The target was an SH3 domain-containing protein, or possibly one domain of it, from unclassified Candidatus Bathyarchaeota: MKRQRYRVVKEHRASFPYAMLASEGDEVTVGREDPEMPGWYWCKDGRGIEMWVPSTHLAIDGKKGKFTQDYNSTELDAAVGETVQRLGESLGWIECLNGQWRYGWIPLPKLEHLD

The starting binder was a nanobody (VHH), numbered sequentially along its chain: QVQLQESGGGLVQAGGSLRLSCAASGNVFRILDAGWYRQAPGKERELVASILNPENIDYADSVKGRFTISRDNAKNTVYLQMNSLKPEDTAVYYCAALIQYYGDDGTYVLTVNDYWGQGTQVTVSS

Backbone model:
């Protein structure tokens, strides 16, 4: 598999020491939308985990949300100059895989497309 | 142990159809991306189709319009629908996937690795 590549141009540090893991069909309570990141909602799952979730991954009906695909909220720590491979994109964030087989989200403005 | 297993291969006449399946088993959280490859005798293995996420699908030129890759996330399974088959499609078909899975130690720590199936023979007679 050949994946599109990015170079890290600004350092990224994960914002949370925990992650939300969800499967397609899982339900959440949908809270506030992030005022600076449109389409990202603060959600609470059935285990009490609270996390930002992109609307690209939810079917939303008022305060109820249902995942339309699997979701892992893990962010990827990344240093300037690293190369990462693109696994997906949602609302200004890129799902990445680095050279050490580490998965996580990085904000698109911190990345420069190489391909 | 995480494993990929293909099924659905066989003998079919030209113009016919087959559906290949590739199921991931073990302690799988999800398939991140996947593809189907094929290798005919005496030829290099070639990419047939890939699915990175629901919006990113690629096909080799030789199969566009005839083959469709899809996935069922709930079953951790990837499919290749092969229509209008030609003798030139005869090959061993391999599934490959980047899989996110839980380690054996019972933690929430997910691991990512590439996996390959054993292959399934597709033979198209004229």
């Amino acid at each position: 598999m050949k994946r599109q590549r990015y170079r890290v141009v600004k350092e990224h540090r994960a914002s949370f020491p925990y992650a939300m893991l969800a499967s397609e069909g899982d339900e959440v309570t949908v809270g506030r939308e992030d005022p600076e990141m449109p389409g990202w909602y603060w959600c609470k799952d059935g285990r009490g985990i609270e996390m930002w979730v992109p609307s690209t991954h939810l079917a939303i009906d008022g305060k109820k949300g249902k995942f339309t695909q699997d979701y892992n909220s893990t962010e990827l720590d990344a240093a300037v100059g690293e190369t990462v491979q693109r696994l997906g994109e949602s609302l200004g964030w890129i799902e990445c895989l680095n050279g050490q087989w580490r998965y996580g989200w990085i904000p698109l403005p911190k990345l420069e497309h190489l391909d | 142990q995480v494993q990929l297993q293909e099924s659905g291969g066989g003998l079919v006449q030209a113009g016919g159809s087959l559906r290949l399946s590739c199921a991931a088993s073990g302690n799988v959280f999800r398939i991140l991306d996947a593809g189907w490859y094929r290798q005919a005798p005496g030829k290099e293995r070639e990419l047939v189709a890939s699915i990175l996420n629901p919006e990113n699908i690629d096909y080799a030129d030789s199969v566009k319009g005839r083959f469709t890759i899809s996935r069922d996330n709930a079953k951790n399974t990837v499919y290749l629908q092969m229509n209008s088959l030609k003798p030139e499609d005869t090959a061993v078909y391999y599934c490959a996937a980047l899989i996110q899975y839980y380690g054996d130690d019972g933690t929430y720590v997910l691991t990512v690795n590439d996996y390959w199936g054993q292959g399934t023979q597709v033979t198209v007679s004229s």

The site on the target combined strand residues Leu87, Gly88, Glu95, Leu97, Trp101 and Tyr103 with loop residues Met1 to Arg3, Leu21 to Ser23 and Asp70 to Asn72. Structures and mutational effects alike were computed, not measured. Every mutation was made in the binder, on the best design so far, called the incumbent.

## Variant 1

With tyrosine in place of Leu32, glutamate in place of Asp33 and serine in place of Ala34, the variant was predicted to perform far worse than the starting design. In CDR1, Leu32 had packed on target Tyr103, Asp33 had met target Met1 and formed a salt bridge with Arg3, and Ala34 had grazed Met1. No reliable pose emerged, and no single mutation could be blamed.

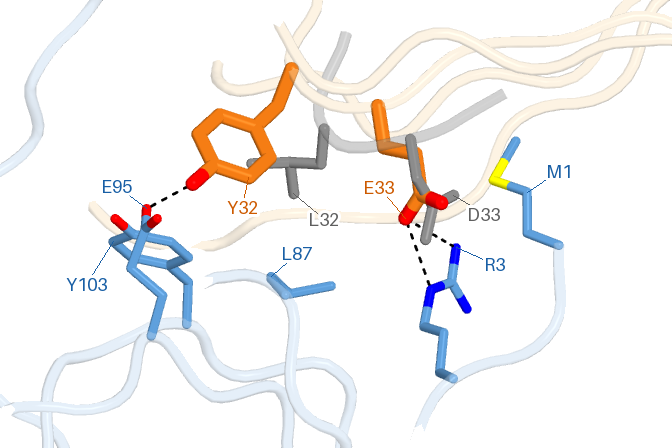
Tyrosine for Leu32 and glutamate for Asp33 near target Met1, Arg3 and Tyr103, with old side chains gray, new ones orange and target residues blue. In every panel, a dashed line is a polar contact in that particular model; the text counts only contacts that most of the models share.

## Variant 2

With glycine in place of Glu55, phenylalanine in place of Tyr102 and isoleucine in place of Val112, the complex was predicted to be far tighter than the incumbent's. In CDR3, Phe102 kept the packing on target Leu21, while the larger Ile112 retained target Leu97 and also reached Tyr103. Position 55 in CDR2 had no stable contact either way, and binder Leu98 lost target Trp101. Fuller nonpolar packing may have helped, although no mutation was isolated. All three were carried forward.

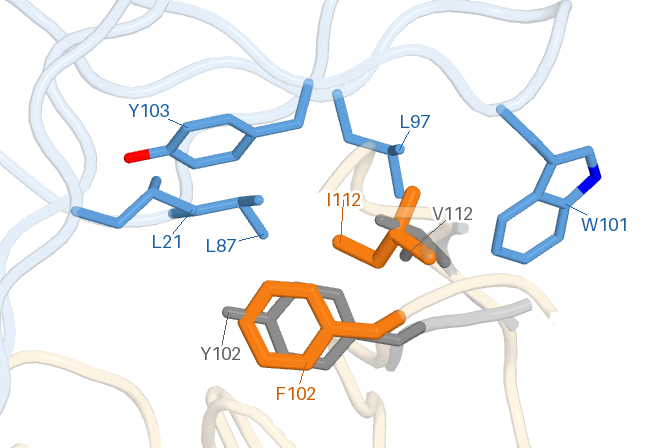
Phenylalanine for Tyr102 and isoleucine for Val112 near target Leu21, Leu97 and Tyr103.

## Variant 3

In the model, serine in place of Arg30 left the binder far worse at binding. This CDR1 arginine had packed on target Asp70, formed a salt bridge with Glu95 and hydrogen-bonded to Tyr103. Serine only brushed target Leu21, in a different pose, suggesting that arginine's reach and charge had oriented the binder.

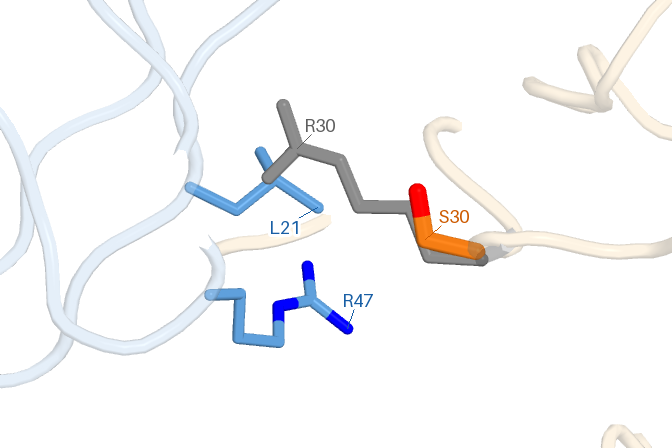
Serine for Arg30 with target Leu21 and Arg47, the old binder superposed on the new pose.

## Variant 4

Glutamine in place of Leu32, serine in place of Tyr108 and threonine in place of Asp114 gave a far weaker predicted hit than the incumbent. Leu32 had by then only grazed target Leu87, while in CDR3 Tyr108 had lacked a stable contact and Asp114 had rested on target Trp101. The variant could not be placed reliably, and these modest contacts did not explain why.

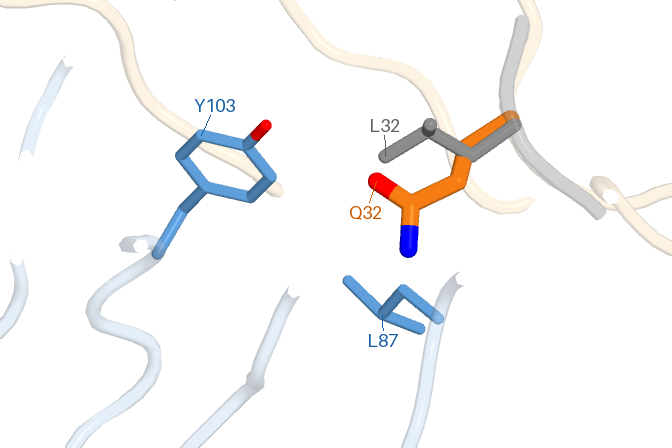
Glutamine for Leu32 near target Leu87 and Tyr103, superposed on the incumbent's pose.

## Variant 5

With glutamate in place of Asp33, the modelled interaction lost strength against the incumbent. Glutamate kept the packing on target Met1 and Arg3 and the salt bridge to Arg3. However, binder Ser50 and Leu52 left target Met1, and binder Asn53 lost its hydrogen bond to the backbone of target Leu87. New packing on target Leu87, Trp101 and Tyr103 apparently did not compensate. The extra methylene may have displaced CDR2.

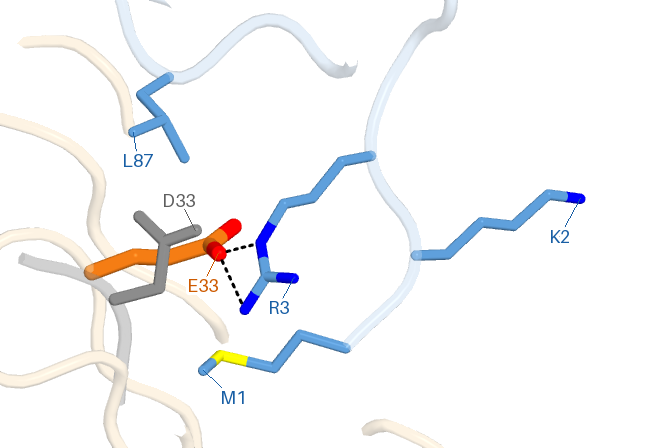
Glutamate for Asp33 near target Met1, Arg3 and Leu87.

## Variant 6

Predicted binding with tryptophan in place of Leu110 was far worse than the incumbent's. This CDR3 leucine had packed on target Leu21, whereas the variant had no dependable pose. The indole ring was perhaps too bulky for that contact.

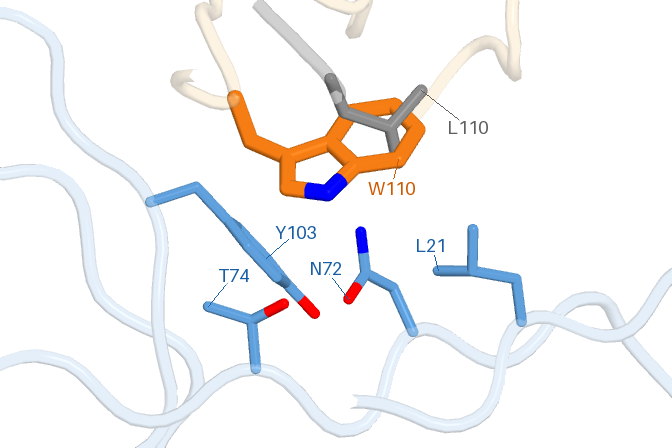
Tryptophan for Leu110 near target Leu21, Asn72 and Tyr103.

## Variant 7

The variant with isoleucine in place of Leu32, glutamine in place of Gly35 and threonine in place of Leu98 was predicted to perform worse than the incumbent. Ile32 and Gln35 packed on target Leu87 and Met1 respectively, where their predecessors had made glancing contact. In CDR3, Thr98 traded packing on target Leu87 and Leu97 for a hydrogen bond to Arg3. The pose shifted, adding contacts through binder Val109 and Asn113 but breaking the Asn53 bond to target Leu87. The lost hydrophobic packing was one possible cause.

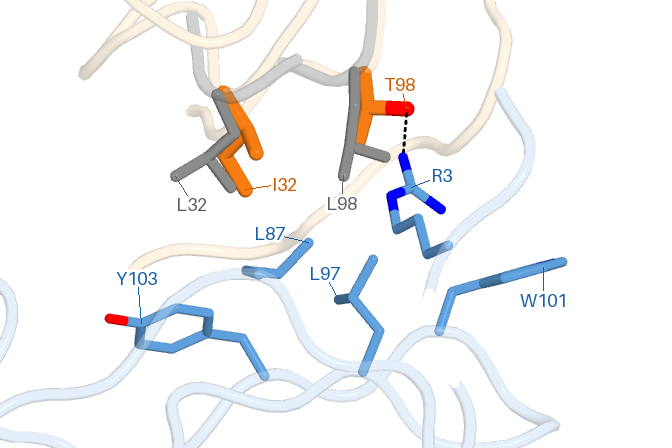
Isoleucine for Leu32 and threonine for Leu98 near target Arg3, Leu87 and Leu97.

## Variant 8

With leucine in place of Ala34, proline in place of Leu98 and lysine in place of Ile112, the complex was predicted to be far less tight than the incumbent's. Ala34 had skimmed target Met1, while Leu98 and Ile112 had together covered target Leu87, Leu97 and Tyr103. No trustworthy pose resulted. Proline could have distorted the base of CDR3, and lysine could have brought charge onto a hydrophobic patch.

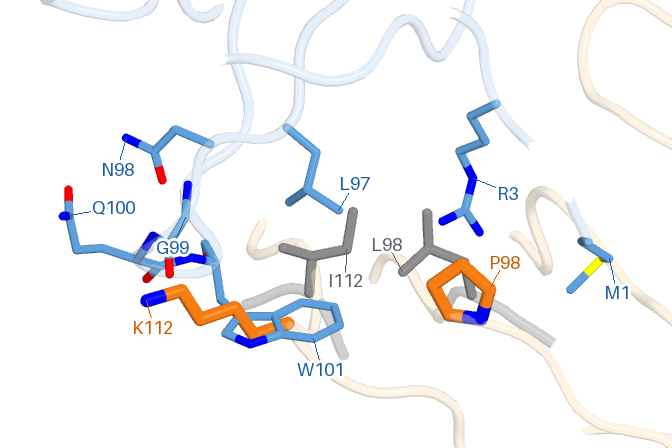
Proline for Leu98 and lysine for Ile112 near target Arg3, Leu97 and Trp101, superposed on the incumbent's pose.

## Variant 9

In the model, asparagine in place of Phe29, threonine in place of Gln100 and serine in place of Leu110 made the binder far worse at binding. Phe29 in CDR1 had lain against target Leu21, Ala22, Tyr71 and Asn72, Gln100 against target Tyr103, and Leu110 against target Leu21. The pose became uncertain, plausibly because the smaller, polar replacements covered these surfaces poorly.

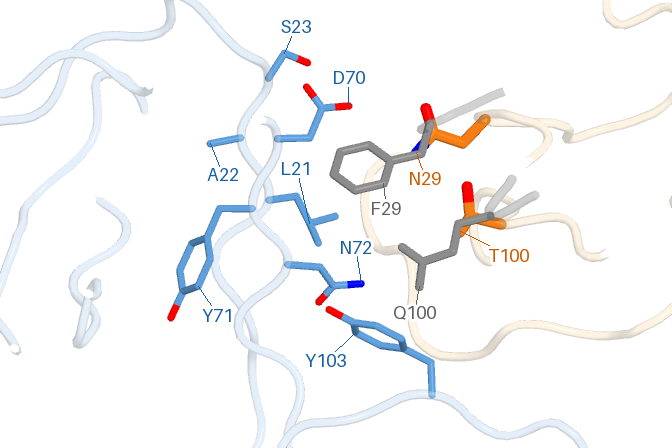
Asparagine for Phe29 and threonine for Gln100 near target Leu21, Ala22, Tyr71, Asn72 and Tyr103.

## Variant 10

Aspartate in place of Leu110 produced a weaker predicted hit than the incumbent. It exchanged packing on target Leu21 for a salt bridge with target Arg102, and binder Val109 gained a backbone hydrogen bond to target Asn72. Taken with the tryptophan result, this suggested that position 110 suited a medium-sized nonpolar side chain.

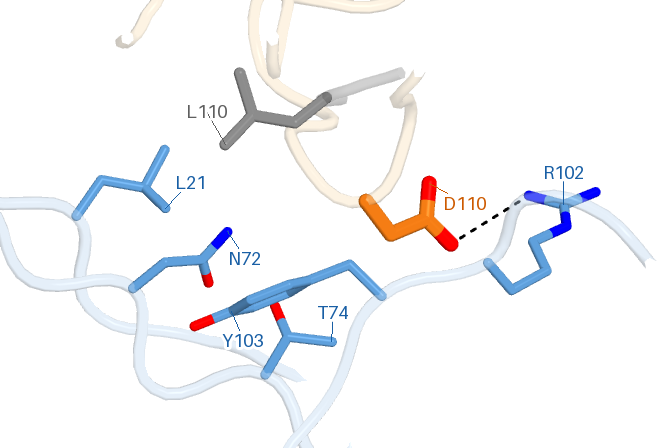
Aspartate for Leu110 near target Leu21, Asn72 and Arg102.

## Variant 11

With tyrosine in place of Phe29, aspartate in place of Gly35 and arginine in place of Leu98, the modelled interaction was far weaker than the incumbent's. Phe29 had engaged the target loops bearing Leu21 and Tyr71, Gly35 had grazed target Met1, and Leu98 had covered target Leu87 and Leu97. No reliable placement was found. Charge beside those hydrophobic residues may have been costly, but the mutations could not be separated.

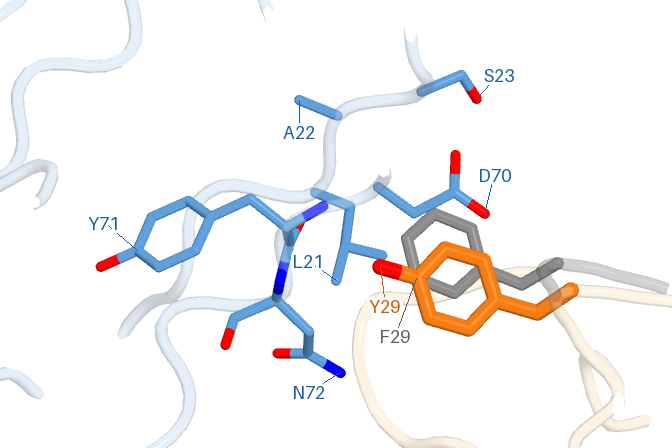
Tyrosine for Phe29 near target Leu21, Ala22, Tyr71 and Asn72.

## Variant 12

With tyrosine in place of Leu52, leucine in place of Ile112 and glycine in place of Asp114, predicted binding was far worse than the incumbent's. The original residues had packed on target Met1, on Leu97 and Tyr103, and on Trp101, respectively. With the new pose unresolved, added bulk, altered branching and a lost side chain all remained possible causes.

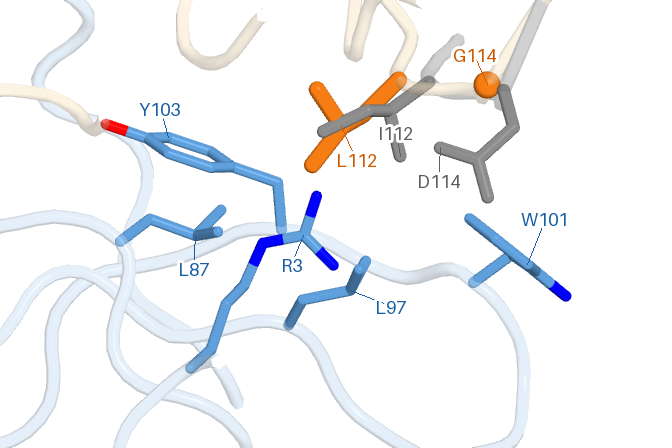
Leucine for Ile112 and glycine for Asp114 near target Leu97, Trp101 and Tyr103, superposed on the incumbent's pose.

## Variant 13

The variant with tryptophan in place of Tyr108 was predicted to perform far worse than the incumbent. Tyr108 had made no persistent target contact, yet the variant lacked a dependable pose. Contacts offered no explanation, although an effect on the shape of CDR3 was conceivable.

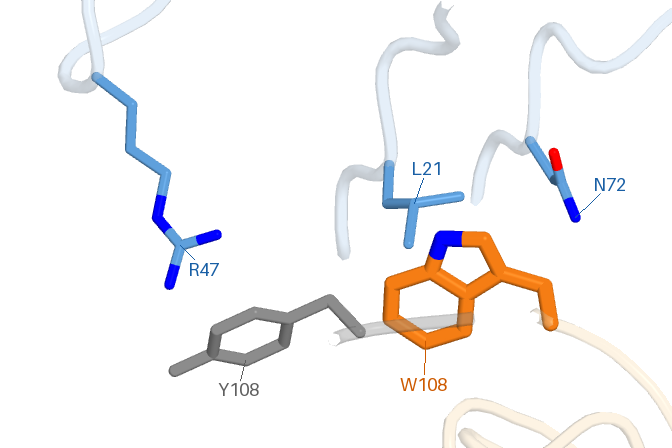
Tryptophan for Tyr108 with target Leu21, Arg47 and Asn72, superposed on the incumbent's pose.

## Variant 14

With lysine in place of Leu32, the complex was predicted to be less tight than the incumbent's. Where leucine had only brushed target Leu87, lysine packed on it and formed a salt bridge with target Glu95. However, binder Asp33 stopped packing on target Arg3, and binder Asn53 lost its bond to the target Leu87 backbone. The new charge pair apparently did not repay these losses.

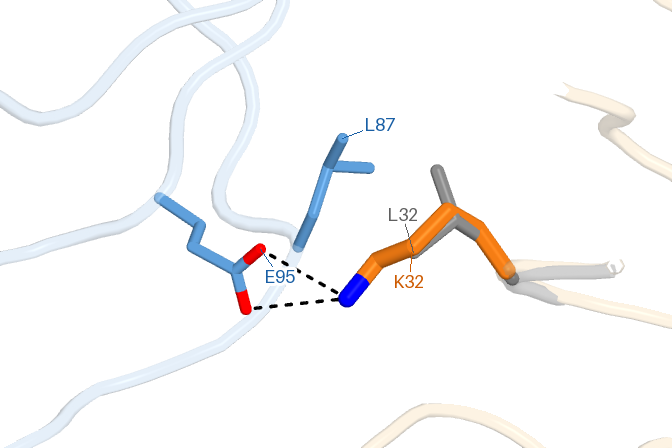
Lysine for Leu32 near target Leu87 and Glu95.

## Variant 15

In the model, aspartate in place of Phe29 left the binder far worse at binding. The ring's packing on target Leu21, Ala22, Tyr71 and Asn72 gave way to a salt bridge with target Arg47 in another pose. Like the asparagine and tyrosine variants, this fitted a preference for a wholly nonpolar ring, although only aspartate was tested alone.

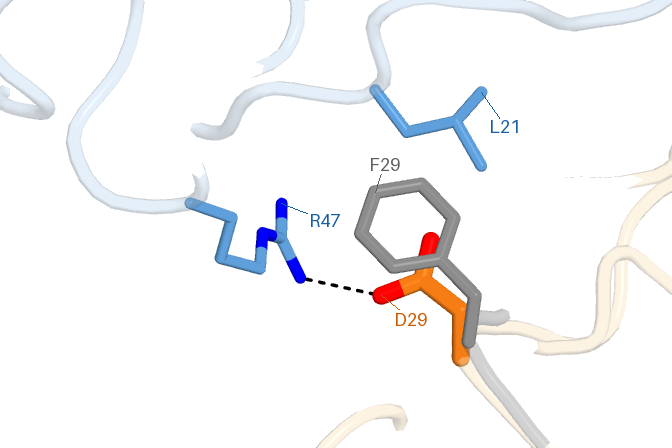
Aspartate for Phe29 with target Leu21 and Arg47, the old binder superposed on the new pose.

## Variant 16

Serine in place of Pro54 yielded a stronger predicted hit than the incumbent. This CDR2 proline had only skimmed target Arg86, whereas serine formed a backbone-to-backbone hydrogen bond with target Leu87. Binder Leu98 also regained target Trp101. Proline lacks an amide hydrogen and restricts the backbone, so its removal probably allowed pairing with the target strand. The mutation was carried forward.

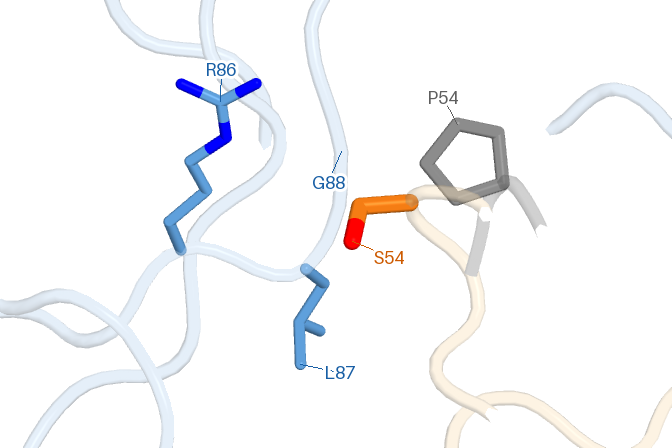
Serine for Pro54 near target Arg86, Leu87 and Gly88.

## Variant 17

With serine in place of Arg30, leucine in place of Tyr108 and alanine in place of Asn113, the modelled interaction was far weaker than the incumbent's. Arg30 had engaged target Asp70, Glu95 and Tyr103, Tyr108 had held no stable contact, and Asn113 had grazed target Trp101. The pose was indeterminate. Given variant 3, losing the arginine may have been enough.

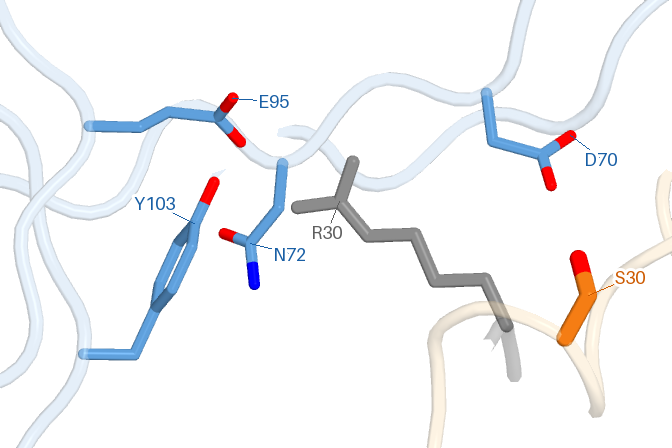
Serine for Arg30 near target Asp70, Glu95 and Tyr103.

## Final design and target preferences

The best design was variant 16, which carried Ser54, Gly55, Phe102 and Ile112, had a confidently modelled interface and was predicted to bind far better than the start: QVQLQESGGGLVQAGGSLRLSCAASGNVFRILDAGWYRQAPGKERELVASILNSGNIDYADSVKGRFTISRDNAKNTVYLQMNSLKPEDTAVYYCAALIQYFGDDGTYVLTINDYWGQGTQVTVSS

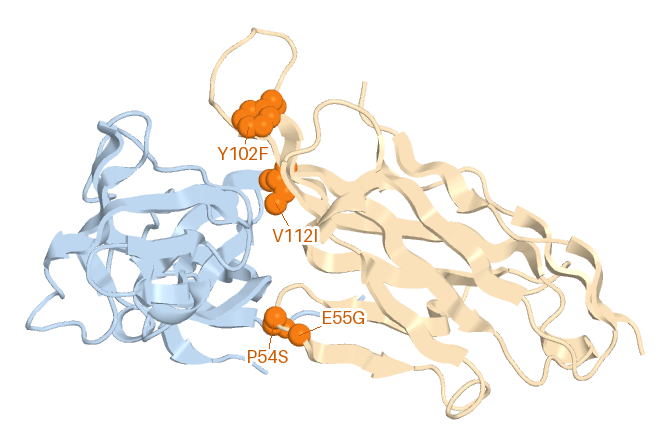
The final complex, with the target pale blue, the binder pale orange and side chains differing from the start as orange spheres.

The predictions favored a long, positive side chain at binder position 30, reaching target Asp70, Glu95 and Tyr103, and a short acidic one at 33, paired with target Arg3. In CDR2, they favored Asn53 and a non-proline residue at 54, both hydrogen-bonded to the backbone of target Leu87.

Around these polar contacts, the preferred designs offered close-fitting nonpolar side chains. Phe29, Phe102 and Leu110 met the target's Leu21–Ala22 loop, while Leu98 and Ile112 covered target Leu87, Leu97, Trp101 and Tyr103. Binder Leu47, Ser50 and Leu52 packed on target Met1, whose backbone bonded to binder Tyr37. Support for many of these assignments came only from contacts or combined mutations.

The predictions disfavored shortening Arg30, lengthening Asp33, placing tryptophan at 108 or 110, and introducing charge at 29, 32 or 110, even where a new salt bridge formed.